Scientist: The chemistry of this site pulls in several directions. Acidic side chains lie close to a basic one, a greasy patch of valine, isoleucine, leucine and alanine sits beside them, and polar loops run along the edge. A binder has to pair charges, bury oil and satisfy polar groups all at once. The target is an RNA-binding S4 domain-containing protein from Aestuariivirga: MDKWLVYARFVKHRSTATELVENGLVRLNSQRITKPAHALKPGDILTLNLPREVRVIRVLGEAEKRGPATQAQQLYEDLAPQPSHASAPENLGA
The starting binder is a nanobody, numbered sequentially along the chain: QVQLQESGGGLVQPGGSLRLSCAASGSISSFNDLGWYRQDPGKGRELVALIRSSGSTRYAGSVKGRFTISRDNAKNTVYLEMSSLKPEDTAVYYCNAVLRESRYTYTQFWGQGTQVTVSS

Folding the sequences together gives this model.
């Protein structure tokens, strides 16, 4: 899981991914998980509680390295369309 | 709870055709994404096809041009039409549906799988 989060470009560094998972900020198929090495498979749904946004994504594929953003976007499908760039509803930052 | 019931699997010769069906216990117009996945014994699960709420589709490269995903909202059924079947298509095929409960929460449902065997 932690490597996949880097390759899909949700986080920049593997250590950040590890902390995200260990702090219980990731749900896999609606279940909170804390093991950074937890396996992912196509069809899995992740809920990511990132610092500025919550992402709900479907895992579509795997990668062996961190590629360009266009390749990273092929690894997943966003299930919670974002209203705008990391912008929250009208109460953002409150 | 939504139930998904798959059917249409079986034994077929190479080059043959099958149509898999996935009947839902509720309206499929309410699902965000519908899809088919497959898994060989001892291997990981892979995407075969999905159809989004927009109607757009995505296919695995290995099945593109041979398989077609579709939905029939009147029958609450998702189909996978498979043609030009190859031995490498042998797998258990699973139907998947995603229901939006809120902006950030989803529930997904899996069928129990239907075996497709392509043997020479």
How does it meet the site?

Colleague: On the target, E77 and D78 supply the acid, R58 the base, and I45, V54, V56, L79 and A80 the greasy patch. N29, S30 and G43 lie on the polar side. The binder's R52, in CDR2, forms a salt bridge with E77, while its CDR3 covers the patch and the polar edge. Both chains have an R58, so I'll always say whose. The structures are modelled, and each verdict on binding is a prediction drawn from a modelled interface, not a measurement.

Scientist: Trial 1 is D33F/R103P/Q108S. Binder D33, in CDR1, sits near target E77, acid facing acid. R103 in CDR3 only grazes A80. Q108, also CDR3, hydrogen-bonds to N29 and packs against I45. What happens?

Colleague: The predicted effect is negative, so the starting design remains the baseline. The model doesn't settle on a trustworthy placement for the variant, so its new contacts can't be read. One possible reason is that serine is too short to replace Q108's contacts, but the three replacements can't be separated.

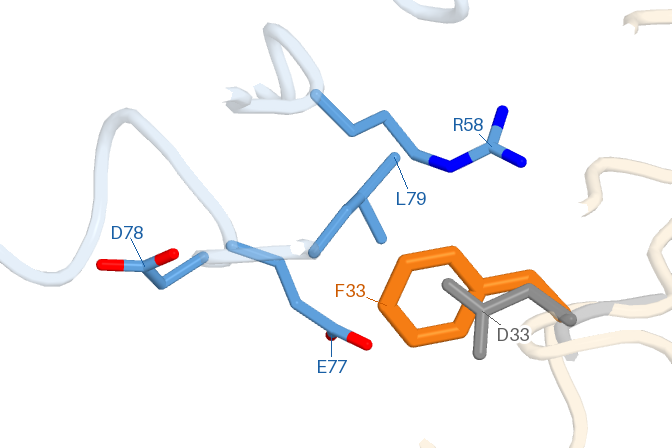
D33F laid onto the earlier design's pose, with target R58, E77, D78 and L79; the old side chain is gray, the new one orange and the target blue. Only one of the repeated predictions is pictured each time, with dashes for its possible hydrogen bonds; a bond that most other predictions lack is treated as absent in the text.

Scientist: Trial 2 is D33N/R52E/V98I. D33 still faces E77, R52 packs on E77 and pairs with its charge, and V98, in CDR3, packs on target I45.

Colleague: This variant scores below the baseline, which stays put. Again the modelled placement is too uncertain to interpret. The likeliest problem is R52E, which swaps an attraction to E77 for a repulsion, though the other two changes may contribute.

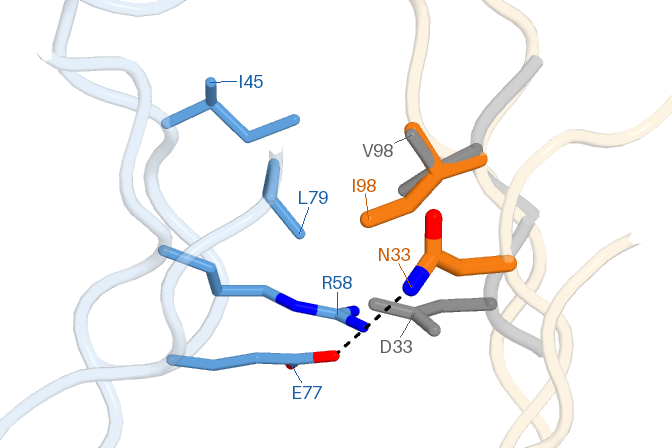
V98I and D33N, shown with target I45, R58, E77 and L79.

Scientist: Trial 3 is a single replacement, Y104L. Y104 lies in CDR3 and packs on target V54.

Colleague: It is expected to be a stronger binder, and Y104L is carried forward into the baseline. L104 now packs on both V54 and V56, and binder L50 gains packing on L60. A purely aliphatic side chain probably suits the two valines better than one with a polar hydroxyl.

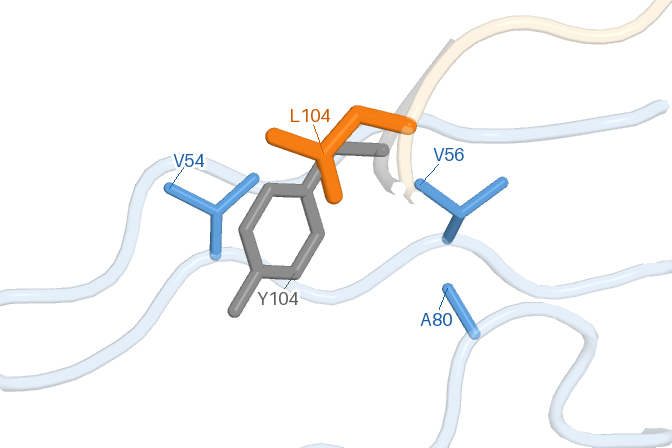
Y104L, shown with target V54, V56 and A80.

Scientist: Trial 4 builds on that with D33L/Y106F. D33 has the acidic E77 for a neighbor, and Y106, in CDR3, packs on V56.

Colleague: By a large margin, this one is computed to be favorable, and both replacements join the baseline. L33 makes light contact with target R58, E77 and L79, while F106 packs on V56, L79 and A80. Q108 gains a hydrogen bond to the backbone of G43, though binder R45 loses its salt bridge with D44. The pair probably helps by removing a negative charge near E77 and a hydroxyl from a greasy patch, but nothing here divides the credit.

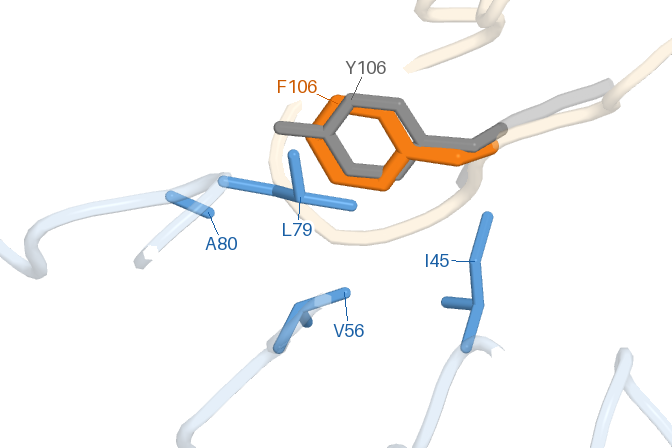
Y106F, shown with target I45, V56, L79 and A80.

Scientist: Trial 5 is E101I/R103E/Q108G, all in CDR3. E101 has no lasting contact with the target, and R103 only brushes A80 and Q82. Q108 hydrogen-bonds to N29, target R58 and the backbone of G43, and packs on I45.

Colleague: The predicted effect is negative, and the baseline is unchanged. G108 keeps only faint contact with I45 and target R58, while I101 and E103 have no stable partner. L33 does pack on E77 now, but that doesn't make up the difference. Glycine has no side chain with which to replace the lost hydrogen bonds, which is the probable cost.

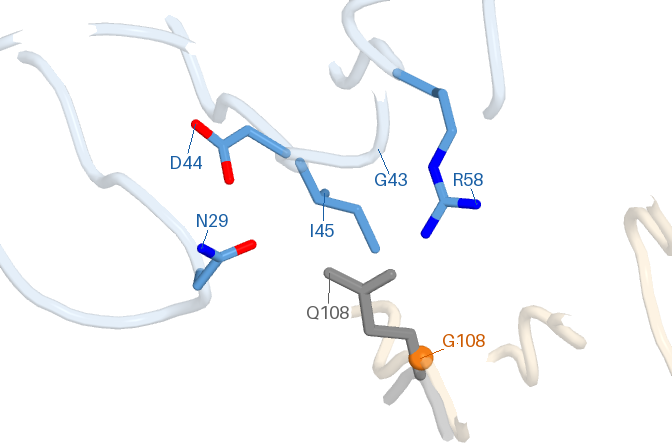
Q108G, shown with target N29, G43, D44, I45 and R58.

Scientist: Trial 6 puts in three tyrosines: L50Y/R100Y/Q108Y. L50, in CDR2, packs on L60. R100, in CDR3, lightly meets L79 and A80, and Q108 has the bonds and packing you just described.

Colleague: It scores far below the baseline, which is kept. No reliable arrangement emerges, so the model can't show which tyrosine does the damage. Losing the amide at 108 is a plausible part of it, since a bulky phenol is a poor copy of that group.

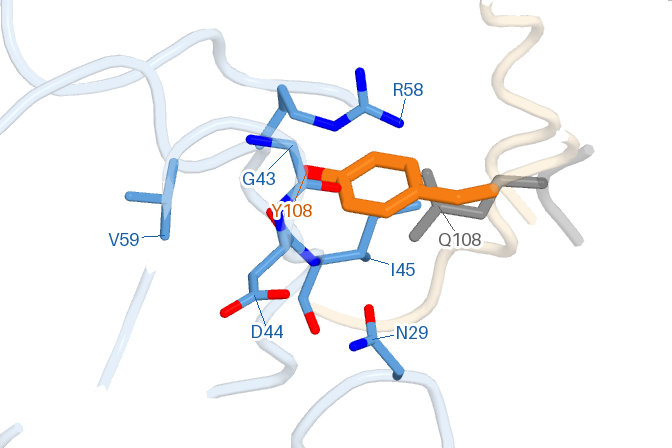
Q108Y laid onto the earlier design's pose, with target N29, G43, D44, I45, R58 and V59.

Scientist: Trial 7 is R58G/R103F. Binder R58, in CDR2, packs on L60 and Q74, hydrogen-bonds to the backbones of Q74 and Y76, and forms a salt bridge with E77. R103 does little more than graze A80 and Q82.

Colleague: Expect a much weaker binder, with no change to the baseline. The variant's pose is too doubtful to give contacts. Glycine removes the whole arginine side chain, charge included, and that is the more likely loss, though R103F isn't tested alone.

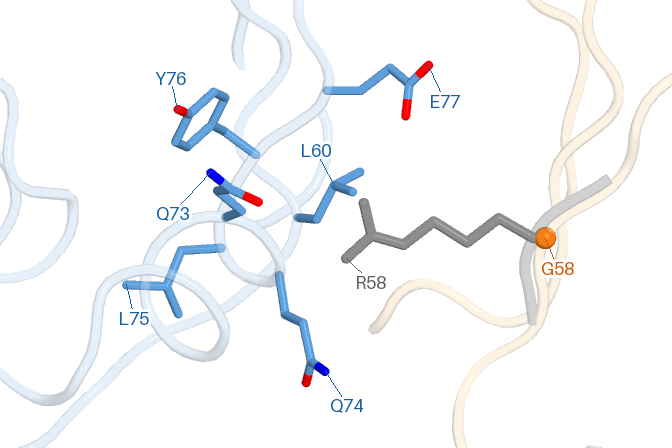
R58G laid onto the earlier design's pose, with target L60, Q73, Q74, L75, Y76 and E77.

Scientist: Trial 8 is R52Q/L104I. R52 packs on E77 and pairs with its charge; L104 packs on V54 and V56.

Colleague: This is computed to be strongly unfavorable, and the baseline holds. Q52 still hydrogen-bonds to E77, but the salt bridge is gone. I104 packs on V54 only, and binder R58 loses its bond to the Q74 backbone. L33 gains packing on target R58 and L79, which isn't enough. A neutral amide can't match arginine's charge attraction to E77, so that is a likely reason.

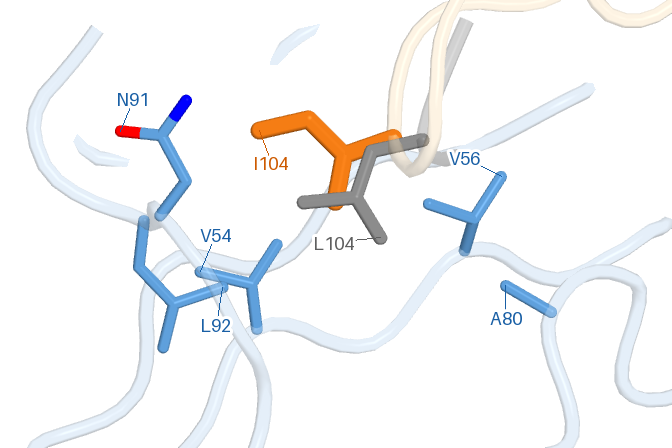
L104I, shown with target V54, V56, A80, N91 and L92.

Scientist: Trial 9 is R52K/N96Q/Q108W. R52 makes its salt bridge with E77, N96 in CDR3 hydrogen-bonds to target R58, and Q108 bonds to N29, target R58 and the G43 backbone while packing on I45.

Colleague: The variant falls far below the baseline, so none of it is kept. The model offers no dependable pose. Lysine keeps the positive charge at 52, so charge loss there can't be the explanation. Tryptophan at 108 is large and lacks the amide, which may matter, but the three effects stay tangled.

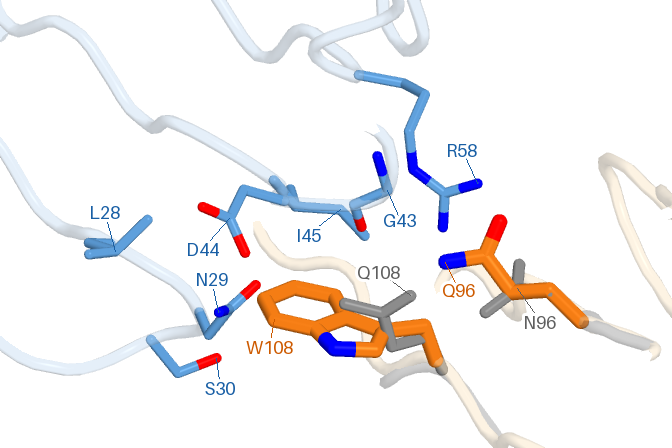
Q108W and N96Q laid onto the earlier design's pose, with target L28, N29, S30, G43, D44, I45 and R58.

Scientist: Trial 10 is L104D/F106V. L104 packs on V54 and V56, and F106 on V56, L79 and A80.

Colleague: The predicted effect is negative, and the baseline stands. D104 has only slight contact with T47 and V54. V106 packs on I45 and V56 and makes a hydrogen bond to S30 through its own backbone, but it gives up L79 and A80. L33 packs more widely, while Y37 loses P42 and Q108 loses the G43 backbone. A charged aspartate is probably a poor neighbor for valines, though F106V may share the blame.

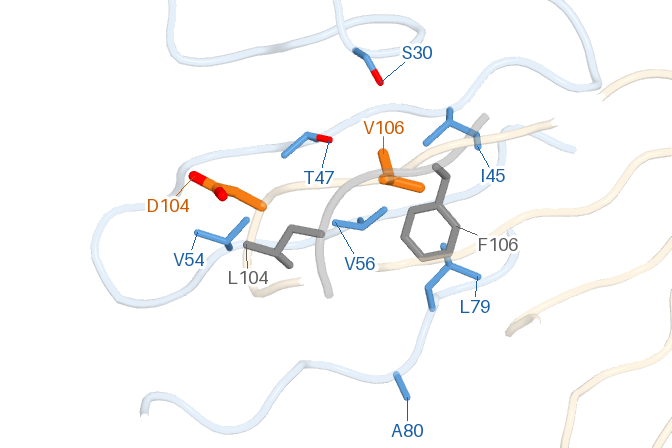
F106V and L104D, shown with target S30, I45, T47, V54, V56, L79 and A80.

Scientist: Trial 11 is R58T/L104G/F106Y. Binder R58 holds L60, Q74, Y76 and E77, L104 covers the two valines, and F106 packs on V56, L79 and A80.

Colleague: It is expected to be a much weaker binder, and the baseline doesn't move. T58 and G104 have no lasting contact with the target. Y106 keeps all of F106's packing and adds a hydrogen bond to the L79 backbone, so its contacts look sound. The loss more likely comes from the small side chains at 58 and 104, in shares the trial can't assign.

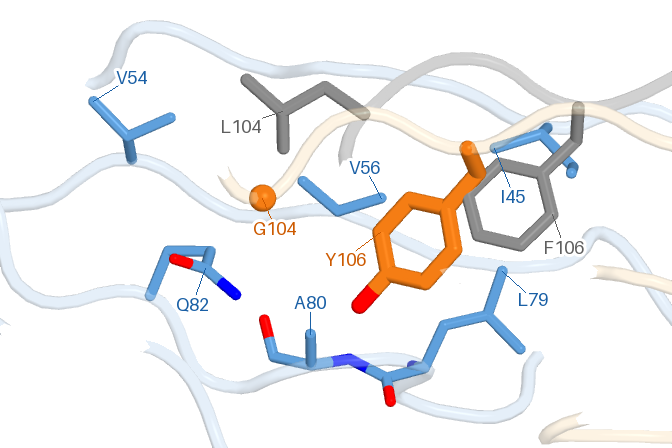
F106Y and L104G, shown with target I45, V54, V56, L79, A80 and Q82.

Scientist: Trial 12 is R52Y/N96L. R52 is paired with E77, and N96 hydrogen-bonds to target R58.

Colleague: The result sits far below the baseline, which is retained. There is no pose worth reading. Tyrosine lacks the positive charge that pairs with E77, and leucine can't hydrogen-bond through its side chain to target R58. Either loss could account for the drop.

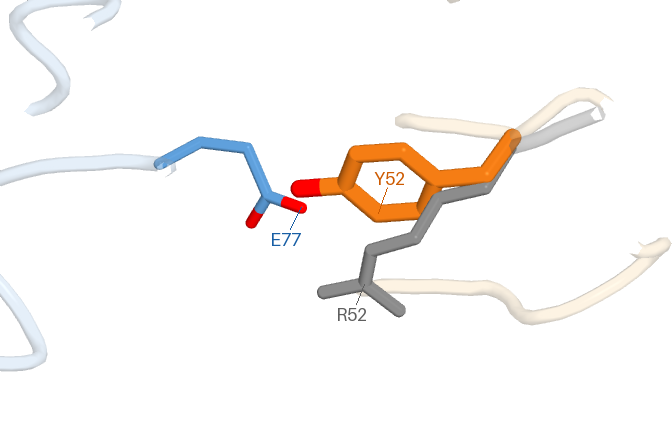
R52Y laid onto the earlier design's pose, with target E77.

Scientist: Trial 13 tests one position, L104S. L104 packs on V54 and V56.

Colleague: This scores below the baseline, so leucine stays. S104 touches T47, V54 and V56 only lightly. With nothing else altered, the result belongs to this position: serine is probably too small and polar to cover the valines.

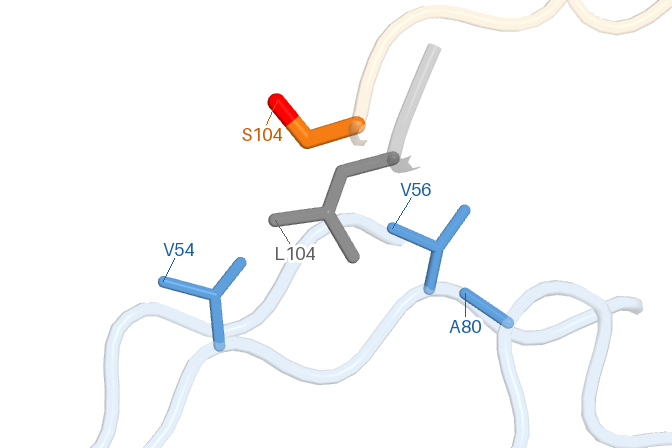
L104S, shown with target V54, V56 and A80.

Scientist: Trial 14 is R58Y/L104Y. Binder R58 has its salt bridge with E77, its backbone bonds to Q74 and Y76, and its packing on L60 and Q74. L104 covers V54 and V56.

Colleague: Strongly unfavorable, by the computation, and the baseline survives. The whole binder shifts on the target. Y58 keeps only L60, Y104 keeps only V54, and F106 loses L79 and A80. L33 and V98 now pack on L79, and R100 on A80. Tyrosine can't replace arginine's charge near E77, which is probably a large part of the cost.

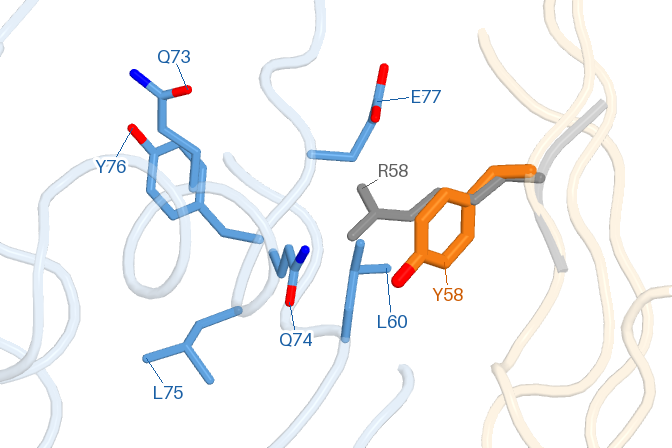
R58Y, shown with target L60, Q73, Q74, L75, Y76 and E77.

Scientist: Trial 15 is L33A/F106L. L33 lightly touches target R58, E77 and L79, and F106 packs on V56, L79 and A80.

Colleague: The predicted effect is negative, and large, so the baseline is kept. The model is unsure where this variant sits. Both replacements trim nonpolar bulk, which may leave the greasy patch less well covered, but they aren't separated.

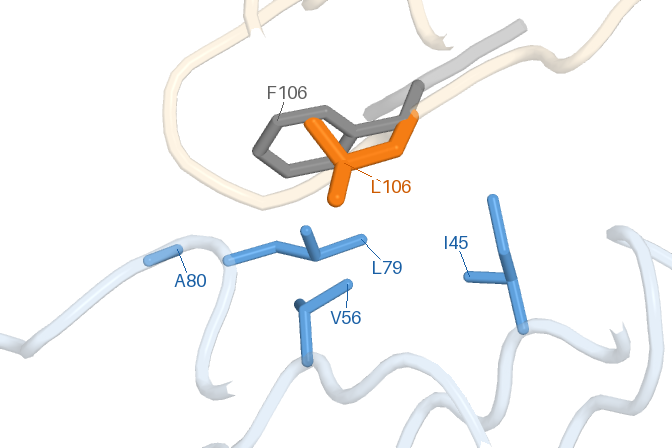
F106L laid onto the earlier design's pose, with target I45, V56, L79 and A80.

Scientist: Trial 16 is N32R/L50F/S102G. N32, in CDR1, and S102, in CDR3, have no steady partner on the target. L50 packs on L60.

Colleague: It is expected to be a stronger binder, and all three replacements enter the baseline. R32 forms a salt bridge with E77, hydrogen-bonds to the backbones of D78 and L79, and packs on L79. F50 packs on L60 and E77, and L33 now packs firmly on target R58, E77 and L79. G102 still touches nothing lasting. A positive charge beside E77 and D78 makes sense, but the gain belongs to the set.

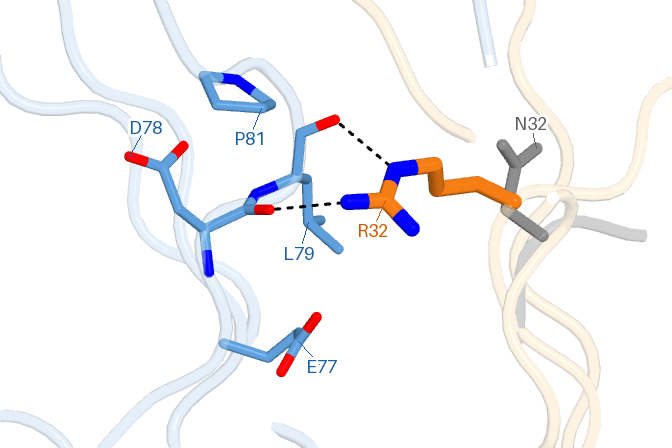
N32R, shown with target E77, D78, L79 and P81.

Scientist: Trial 17 is V98D alone. V98 packs on I45.

Colleague: It lands far below the baseline, and valine stays. D98 does form a salt bridge with target R58, yet the packing on I45 disappears. R100 loses its bond to the L79 backbone, F106 loses A80, and Q108 loses target R58. The new charge pair apparently doesn't repay what a charged group costs at a greasy contact.

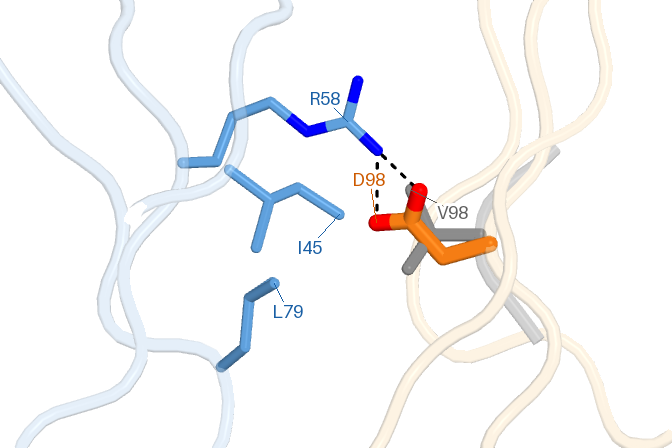
V98D, shown with target I45, R58 and L79.

Scientist: Trial 18 is R32Y alone. R32 holds E77 by a salt bridge, bonds to the D78 and L79 backbones, and packs on L79.

Colleague: A weaker binder is expected, so arginine is kept. Y32 still packs on L79 and bonds to its backbone, but the salt bridge and the D78 bond are gone. L33 also loses target R58 and E77, and R52 its packing on E77. The missing positive charge is the likely reason.

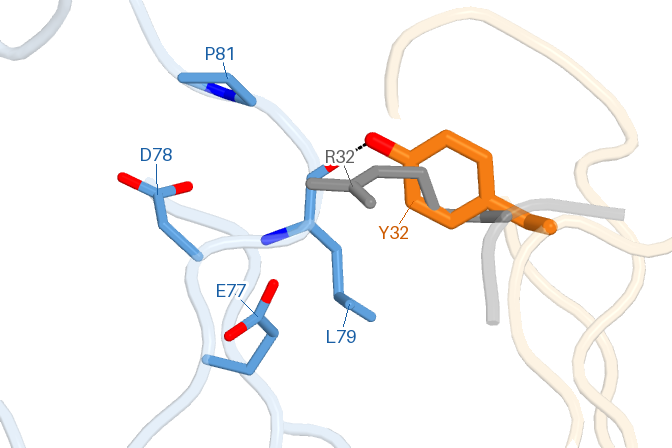
R32Y, shown with target E77, D78, L79 and P81.

Scientist: Trial 19 is L104I alone. L104 packs on V54 and V56.

Colleague: It scores level with the baseline, neither clearly above nor below, so leucine is retained. I104 packs on V56 but not V54. The two side chains are similar in size and equally nonpolar, which fits a tie.

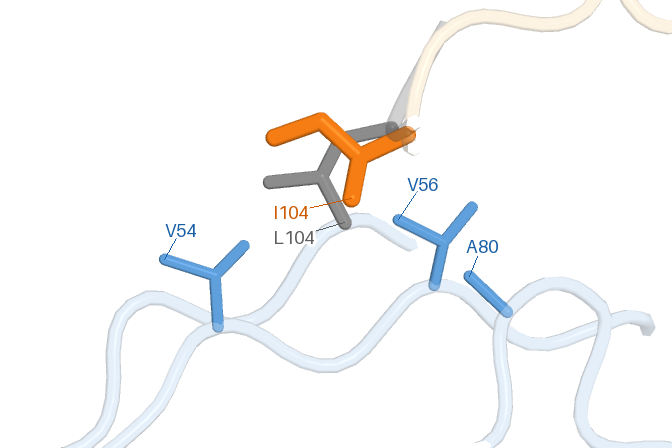
L104I, shown with target V54, V56 and A80.

Scientist: So which design comes out on top?

Colleague: The baseline from trial 16. It carries N32R, D33L, L50F, S102G, Y104L and Y106F, and is predicted to be a much stronger binder than the start. Its sequence is: QVQLQESGGGLVQPGGSLRLSCAASGSISSFRLLGWYRQDPGKGRELVAFIRSSGSTRYAGSVKGRFTISRDNAKNTVYLEMSSLKPEDTAVYYCNAVLREGRLTFTQFWGQGTQVTVSS

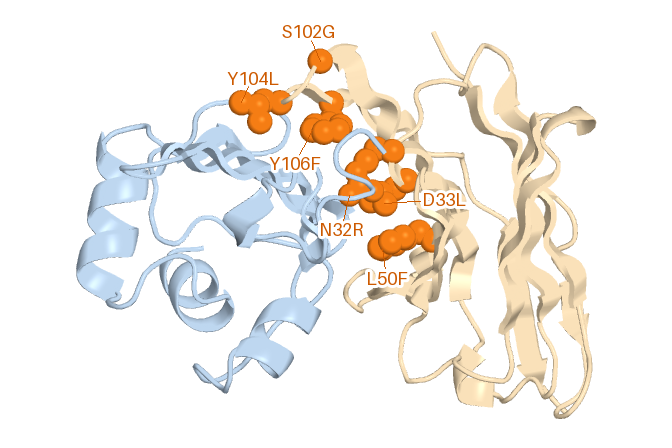
The whole final complex, with the target pale blue, the binder pale orange, and the side chains that differ from the start as orange spheres.

Scientist: What does this target want from a binder?

Colleague: The predictions favor positive charge facing E77 and D78. Arginine at 32 beats tyrosine in a direct comparison. Arginines at 52 and 58 look just as important: every variant that replaces either one scores lower, although always with a second change present. At 52 even lysine sits in a losing set, so charge may not be all that counts.

Over the greasy patch, they favor nonpolar side chains. At 104, leucine beats tyrosine and serine in single replacements and ties with isoleucine. Valine at 98 is far better than aspartate, even though aspartate finds a salt bridge. Leucine at 33 and phenylalanine at 106 arrive together, so their shares are unknown. Phenylalanine at 50 is promising, but it too comes with partners.

On the polar side, glutamine at 108 and asparagine at 96 are best left alone. Serine, glycine, tyrosine and tryptophan at 108 all appear in losing sets, as do glutamine and leucine at 96, though none is tested singly. Positions 100 to 103 remain unresolved.

What to avoid is acid facing E77, a charged side chain against the valines or I45, and small residues where the binder needs reach. A new contact isn't enough by itself: V98D gains a salt bridge and is still predicted to lose badly.